# Redesigning a minibinder, substitution by substitution

The target is a reverse transcriptase zinc-binding domain-containing protein from Haplochromini.

Target sequence: MAKYRLMADYLCWKCKIEAGTFLHCFWECSLIAPFWKKVVTLLKGWSGLEVPLTPELCLLGDRSHIPRIHNNIFTVVMVGLVTASRIILRHWKTTVHPELKDWIRAMYILILIQV

Starting binder sequence: EVDVFGLKFSKEELEELIEVFKMPLKMIENLMKKIRENPGGDEEKKKQKLEMLEIMRNFAEKTLKTLIEKKEEEEEEEQ

Every structure and every change in binding here is a computer prediction, with nothing measured at the bench.

## Round 1: E16R + I28E + A60M

In the starting binder, Glu16 forms a salt bridge with the target's Lys101. Ile28 and Ala60 both rest against target Tyr108, which also hydrogen-bonds to the backbone of Ala60.

The variant is a poorer predicted binder, so the starting design remains the baseline. It cannot be placed reliably on the target, leaving no new contacts to inspect. Arginine may repel Lys101, while glutamate or the bulkier methionine may disturb the packing around Tyr108, but these effects cannot be separated.

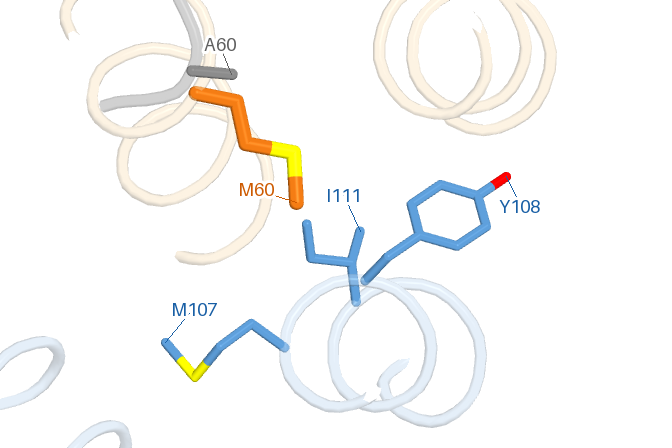
A60M beside target Met107, Tyr108 and Ile111, with the old side chain in gray, the new one in orange and target residues in blue. The close-ups each come from a single predicted structure, whose polar contacts are dashed; a bond that most other predictions lack is treated as absent in the text.

## Round 2: F21W + L53M + M56Q

Phe21, on the binder's first helix, touches target Ile104 and Tyr108. On the second helix, Leu53 meets target Val115, and Met56 nestles among target Val76, Met107, Tyr108 and Ile111.

Together, the substitutions are computed to be unfavorable and are dropped. Again, no dependable binding geometry emerges. A polar glutamine in such hydrophobic surroundings is a plausible cause, though the larger tryptophan or the change at position 53 could also contribute.

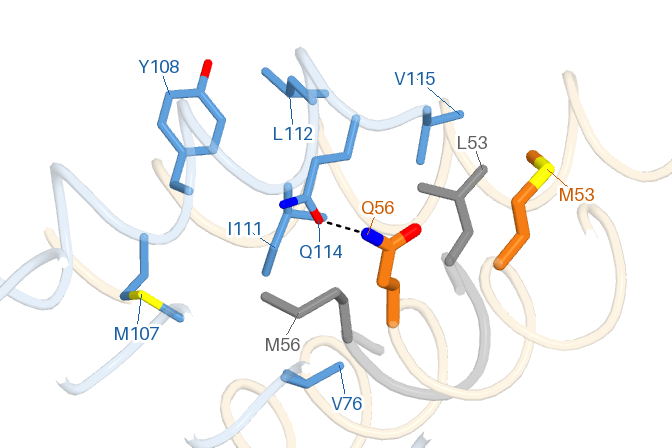
M56Q and L53M, with target residues including Val76, Tyr108, Ile111 and Val115.

## Round 3: E16Q + M23E

Both substitutions lie on the binder's first helix. One removes the charge of Glu16, the partner of target Lys101. The other puts a charge in place of Met23, which has no consistent contact with the target.

This is a far better predicted binder, and it becomes the baseline. Gln16 only grazes Lys101, while Glu23 forms a salt bridge with target Arg105. Elsewhere, binder Phe9 reaches target Lys38, and binder Phe59 reaches target Leu43. The new charge pair may anchor the helix better than the old one, although neither substitution is tested alone.

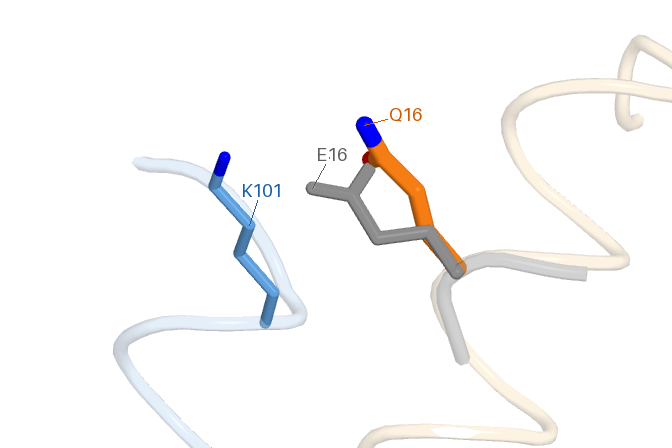
E16Q next to target Lys101.

## Round 4: M56I

In the new baseline, binder Met56 sits against target Val76, Tyr108 and Ile111, with its backbone hydrogen-bonded to Tyr108.

Isoleucine here is computed to be strongly unfavorable, so methionine stays. The prediction no longer settles on a convincing complex. Hydrophobicity alone seems insufficient: isoleucine branches right next to the backbone and may fit poorly in a space that accepts the slimmer base of methionine.

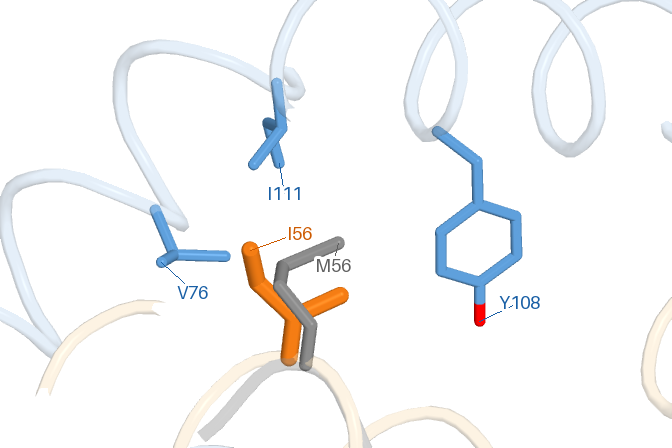
M56I among target Val76, Tyr108 and Ile111.

## Round 5: L31I + L53I + F59L

The binder's Leu31 touches target Leu112, and its Leu53 touches target Val115. The ring of Phe59, on the second helix, contacts target Leu43, Trp46, Met107 and Tyr108.

Predicted binding is essentially unchanged, and the baseline stands. Ile31 keeps Leu112, Ile53 shifts over to join it, and Leu59 retains only Trp46. Binder Glu13 gains a salt bridge with target Lys38, while binder Ile28 loses Tyr108. Gains and losses may be cancelling out.

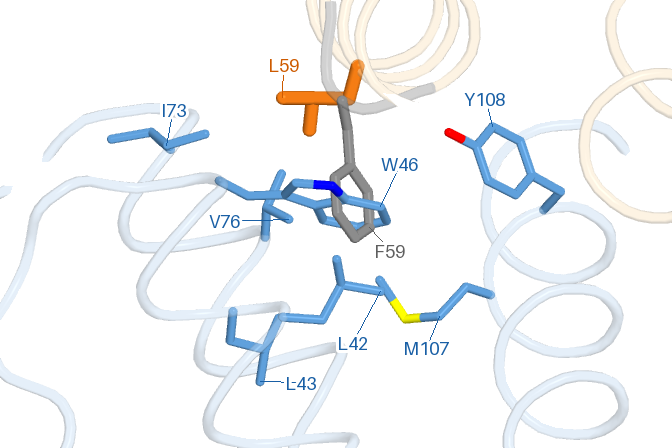
F59L, with target residues including Leu43, Trp46, Met107 and Tyr108.

## Round 6: Q16D

Binder Gln16 makes only glancing contact with target Lys101. Aspartate restores a negative charge here, on a shorter side chain.

The computed effect is neutral, and Gln16 is kept. Asp16 hardly reaches Lys101 either and forms no salt bridge, which suggests that the interface depends little on this contact.

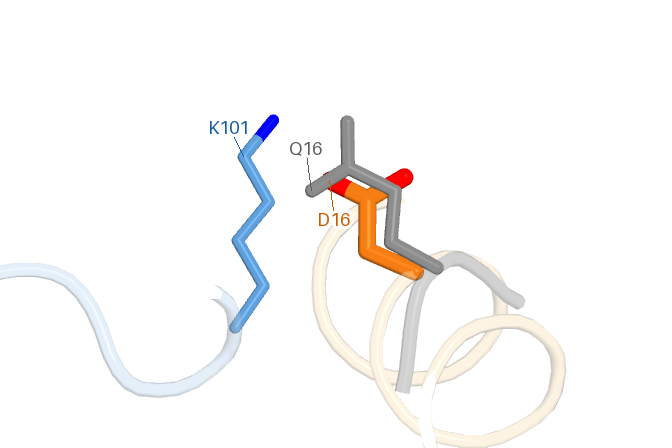
Q16D beside target Lys101.

## Round 7: I55E + F59L + K62E

Ile55, Phe59 and Lys62 line the binder's second helix, and all touch target Trp46. Ile55 also meets target Asn72, Ile73 and Val76, while Lys62 hydrogen-bonds to the backbone of Trp46.

The result is a much poorer predicted binder and is discarded. Its position on the target is too uncertain to read contacts from. Because F59L is tolerated in round 5, suspicion falls on the glutamates, which would bring negative charge to a largely nonpolar patch.

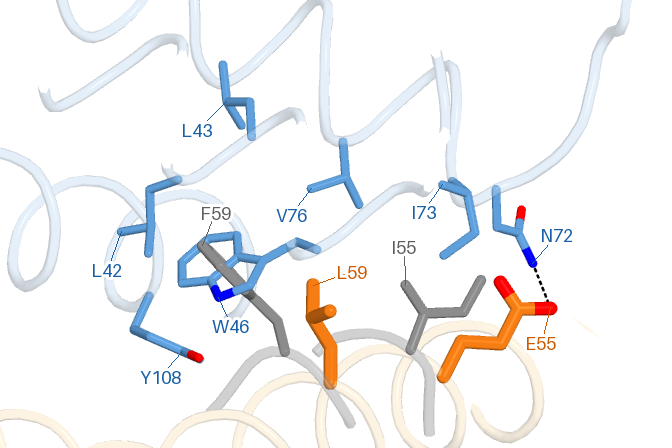
F59L and I55E, with target residues including Trp46, Asn72, Ile73 and Val76.

## Round 8: F59L

This time leucine replaces binder Phe59 with no other change, removing the ring that touches target Leu43, Trp46, Met107 and Tyr108.

The substitution is computed to be favorable and joins the baseline. Leu59 touches only Trp46, but binder Phe21 now reaches that tryptophan too. The binder's Leu17 and Ala60 regain their packing against target Lys101 and Tyr108, respectively, while its Ile55 loses target Trp46 and Ile73. A smaller side chain at position 59 may let the helices settle more comfortably, even though it touches less of the target itself.

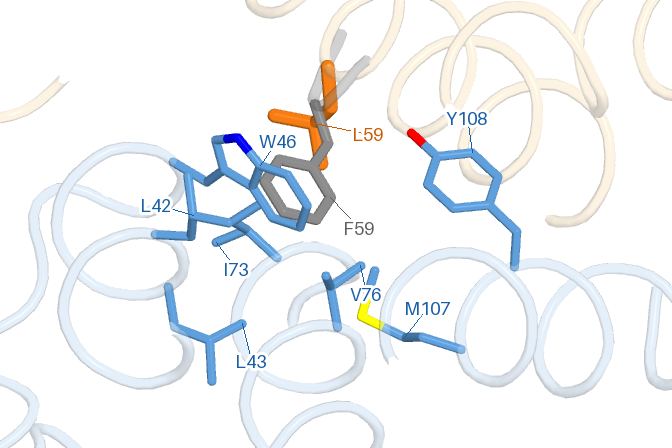
F59L, with nearby target residues including Leu43, Trp46, Val76 and Tyr108.

## Round 9: F5M + M56L

Phe5, in a binder loop, leans on target Leu42. Binder Met56 lies against target Tyr108 and Ile111.

The pair makes no appreciable difference to predicted binding and is not carried forward. Met5 still meets Leu42, and Leu56 preserves both the packing and the backbone hydrogen bond to Tyr108. The contrast with round 4 points to shape: leucine has the same atoms as isoleucine, but branches farther from the backbone.

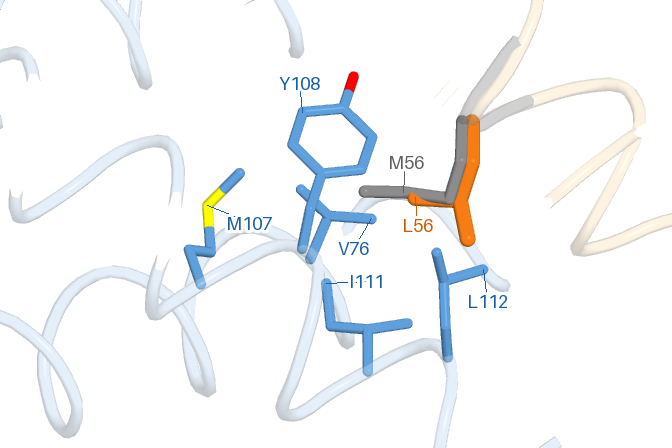
M56L, with target residues including Val76, Tyr108 and Ile111.

## Round 10: E1S + V20A + L59I

Glu1, at the binder's tip, has no lasting partner on the target. Val20, on the first helix, touches target Lys101, Ile104 and Arg105, and binder Leu59 rests on target Trp46.

A better predicted binder results, and all three substitutions enter the baseline. Ser1 stays clear of the target, while Ala20 and Ile59 keep their predecessors' partners. New contacts appear elsewhere, with binder Leu7, Phe21 and Met56 reaching target Leu42, Tyr108 and Val76, respectively. Alanine is small and favors helices, so it may allow a snugger fit, but the gain can only be credited to the group.

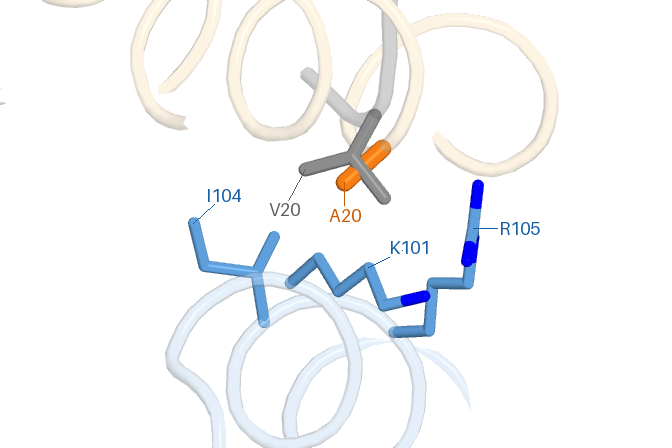
V20A facing target Lys101, Ile104 and Arg105.

## Round 11: P24Q + K26A

On the binder's first helix, Pro24 presses against target Tyr108, while Lys26 does not regularly touch the target.

This combination is computed to be unfavorable, leaving the baseline as it is. Gln24 contacts target Ile104 instead and hydrogen-bonds to its backbone. Tyr108 loses binder Phe21 and picks up binder Met27 and Leu31. Proline is often unwelcome in a helix, but here its compact ring may suit the packing around the tyrosine.

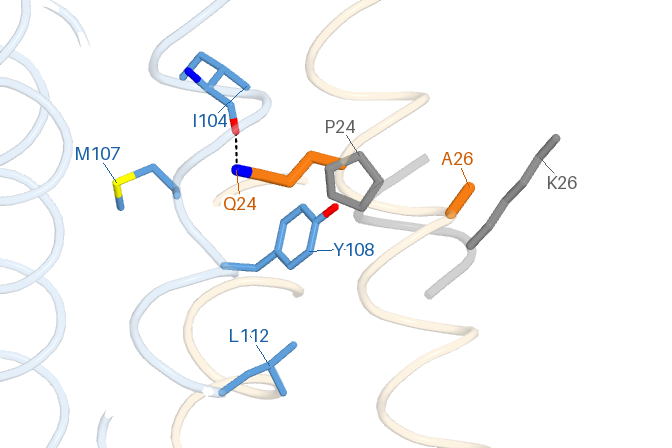
P24Q and K26A, with target Ile104, Met107, Tyr108 and Leu112.

## Round 12: L7I + Q16D + K45E

Leu7, on a binder strand, lies across target Lys38, Thr41 and Leu42. Binder Gln16 now touches target Lys101, and Lys45, on the binder's second helix, has no stable target contact.

Predicted binding stays about level, so none of these is adopted. Ile7 keeps the same partners. Asp16 forms a salt bridge with Lys101 this time, but also sits near target Glu99, whose negative charge may offset the attraction.

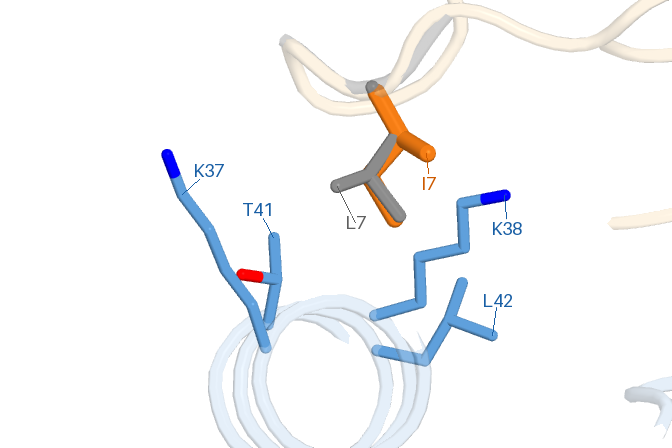
L7I against target Lys37, Lys38, Thr41 and Leu42.

## Round 13: E69K

This substitution reverses the charge of Glu69, a residue on the binder's second helix with no persistent target contact.

The variant is neither a better nor a poorer predicted binder, and the baseline holds. Lys69 finds no partner either, probably because it lies outside the interface.

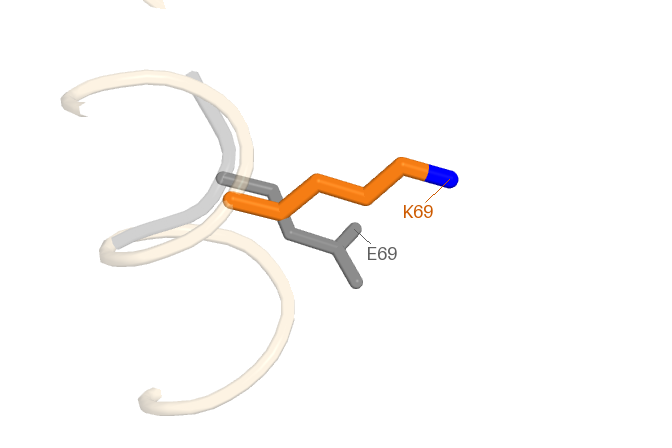
E69K, with no target residue near enough to be shown.

## Round 14: L7I + K8T

These are neighbors on the binder's strand. Leu7 contacts target Lys38, Thr41 and Leu42, while Lys8 merely brushes Lys38.

The change is computed to be roughly neutral and is left behind. Ile7 and Thr8 reproduce the old contacts. As in round 12, position 7 appears to accept either hydrophobic shape.

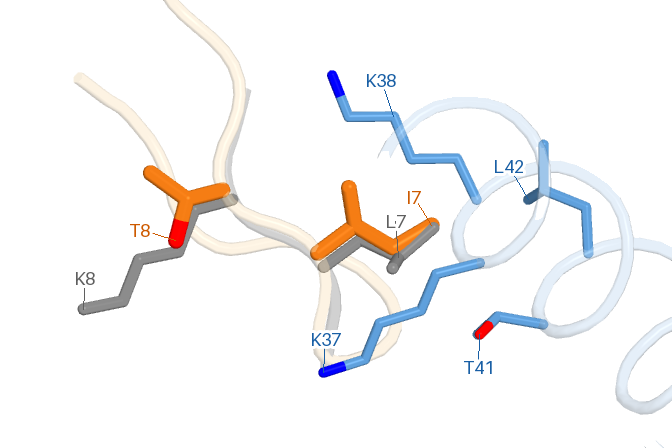
L7I and K8T beside target Lys37, Lys38, Thr41 and Leu42.

## Round 15: I59V

Binder Ile59 sits against target Trp46, and valine trims it by one carbon.

The two designs are comparable predicted binders, so Ile59 remains. Val59 still reaches Trp46, consistent with a site that needs only a modest aliphatic side chain.

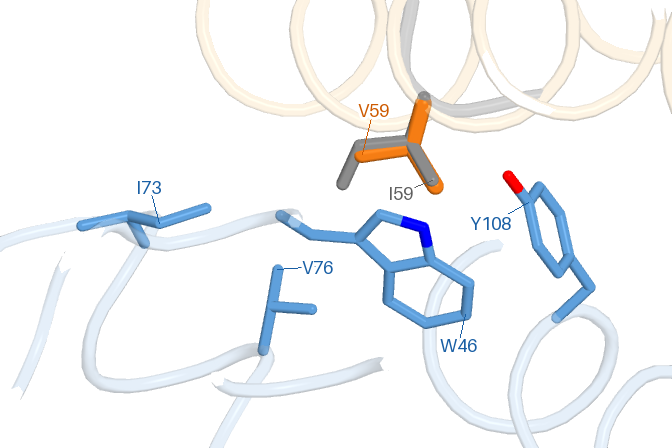
I59V with target Trp46, Ile73, Val76 and Tyr108.

## Round 16: L7I + Q16D + P24Q

In the baseline, Leu7 spans target Lys38, Thr41 and Leu42, Gln16 meets target Lys101, and Pro24 rests on target Tyr108.

The combination gives a poorer predicted binder and is not kept. Ile7 holds its contacts, and Asp16 again pairs with Lys101 close to target Glu99. Gln24 turns to target Ile104, with the same reshuffling around Tyr108 as in round 11. Since the other two substitutions are tolerated in round 12, losing the proline is the likeliest cause.

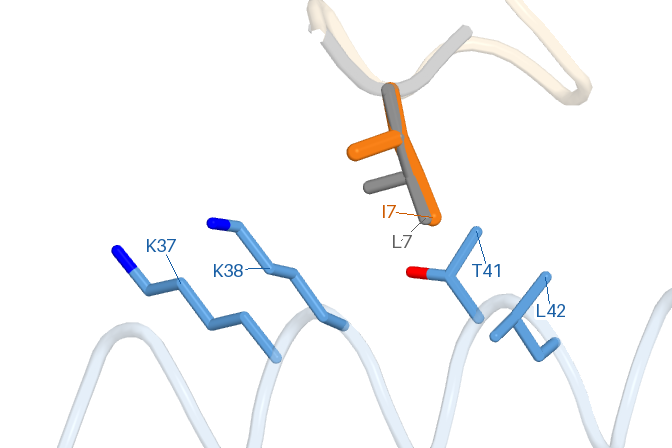
L7I alongside target Lys37, Lys38, Thr41 and Leu42.

## The final design: E1S + E16Q + V20A + M23E + F59I

The best design is the baseline from round 10, which builds on rounds 3 and 8. It is a far better predicted binder than the start, and its interface is modelled with confidence.

Final binder sequence: SVDVFGLKFSKEELEQLIEAFKEPLKMIENLMKKIRENPGGDEEKKKQKLEMLEIMRNIAEKTLKTLIEKKEEEEEEEQ

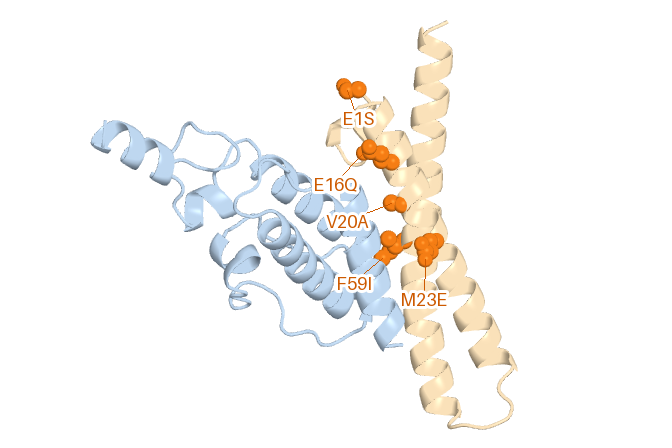
The whole final complex, with the target in pale blue, the binder in pale orange and side chains that differ from the start as orange spheres.

## What this target wants from a binder

The predictions favor a closely fitted hydrophobic face around target Tyr108 and Trp46. Binder Phe21, Pro24, Ile28, Met56 and Ala60 surround the tyrosine, with proline preferred over glutamine at 24 and either methionine or leucine suiting 56. Against the tryptophan, binder position 59 does better with leucine than phenylalanine, and isoleucine or valine also serves. Binder positions 5 and 7 cover target Leu42 and tolerate the hydrophobic swaps tried.

Along the target's Lys101 and Arg105, the favored designs carry a small alanine at binder position 20 and a glutamate at 23, though each arrives with other substitutions. Neutral glutamine is enough at binder position 16, where a salt bridge brings no evident predicted gain.

The predictions argue most directly against isoleucine at binder position 56, followed by glutamine at 24. Combinations that put polar or charged side chains at the binder's hydrophobic positions 28, 55 or 56 also fare poorly, so those sites are best kept nonpolar.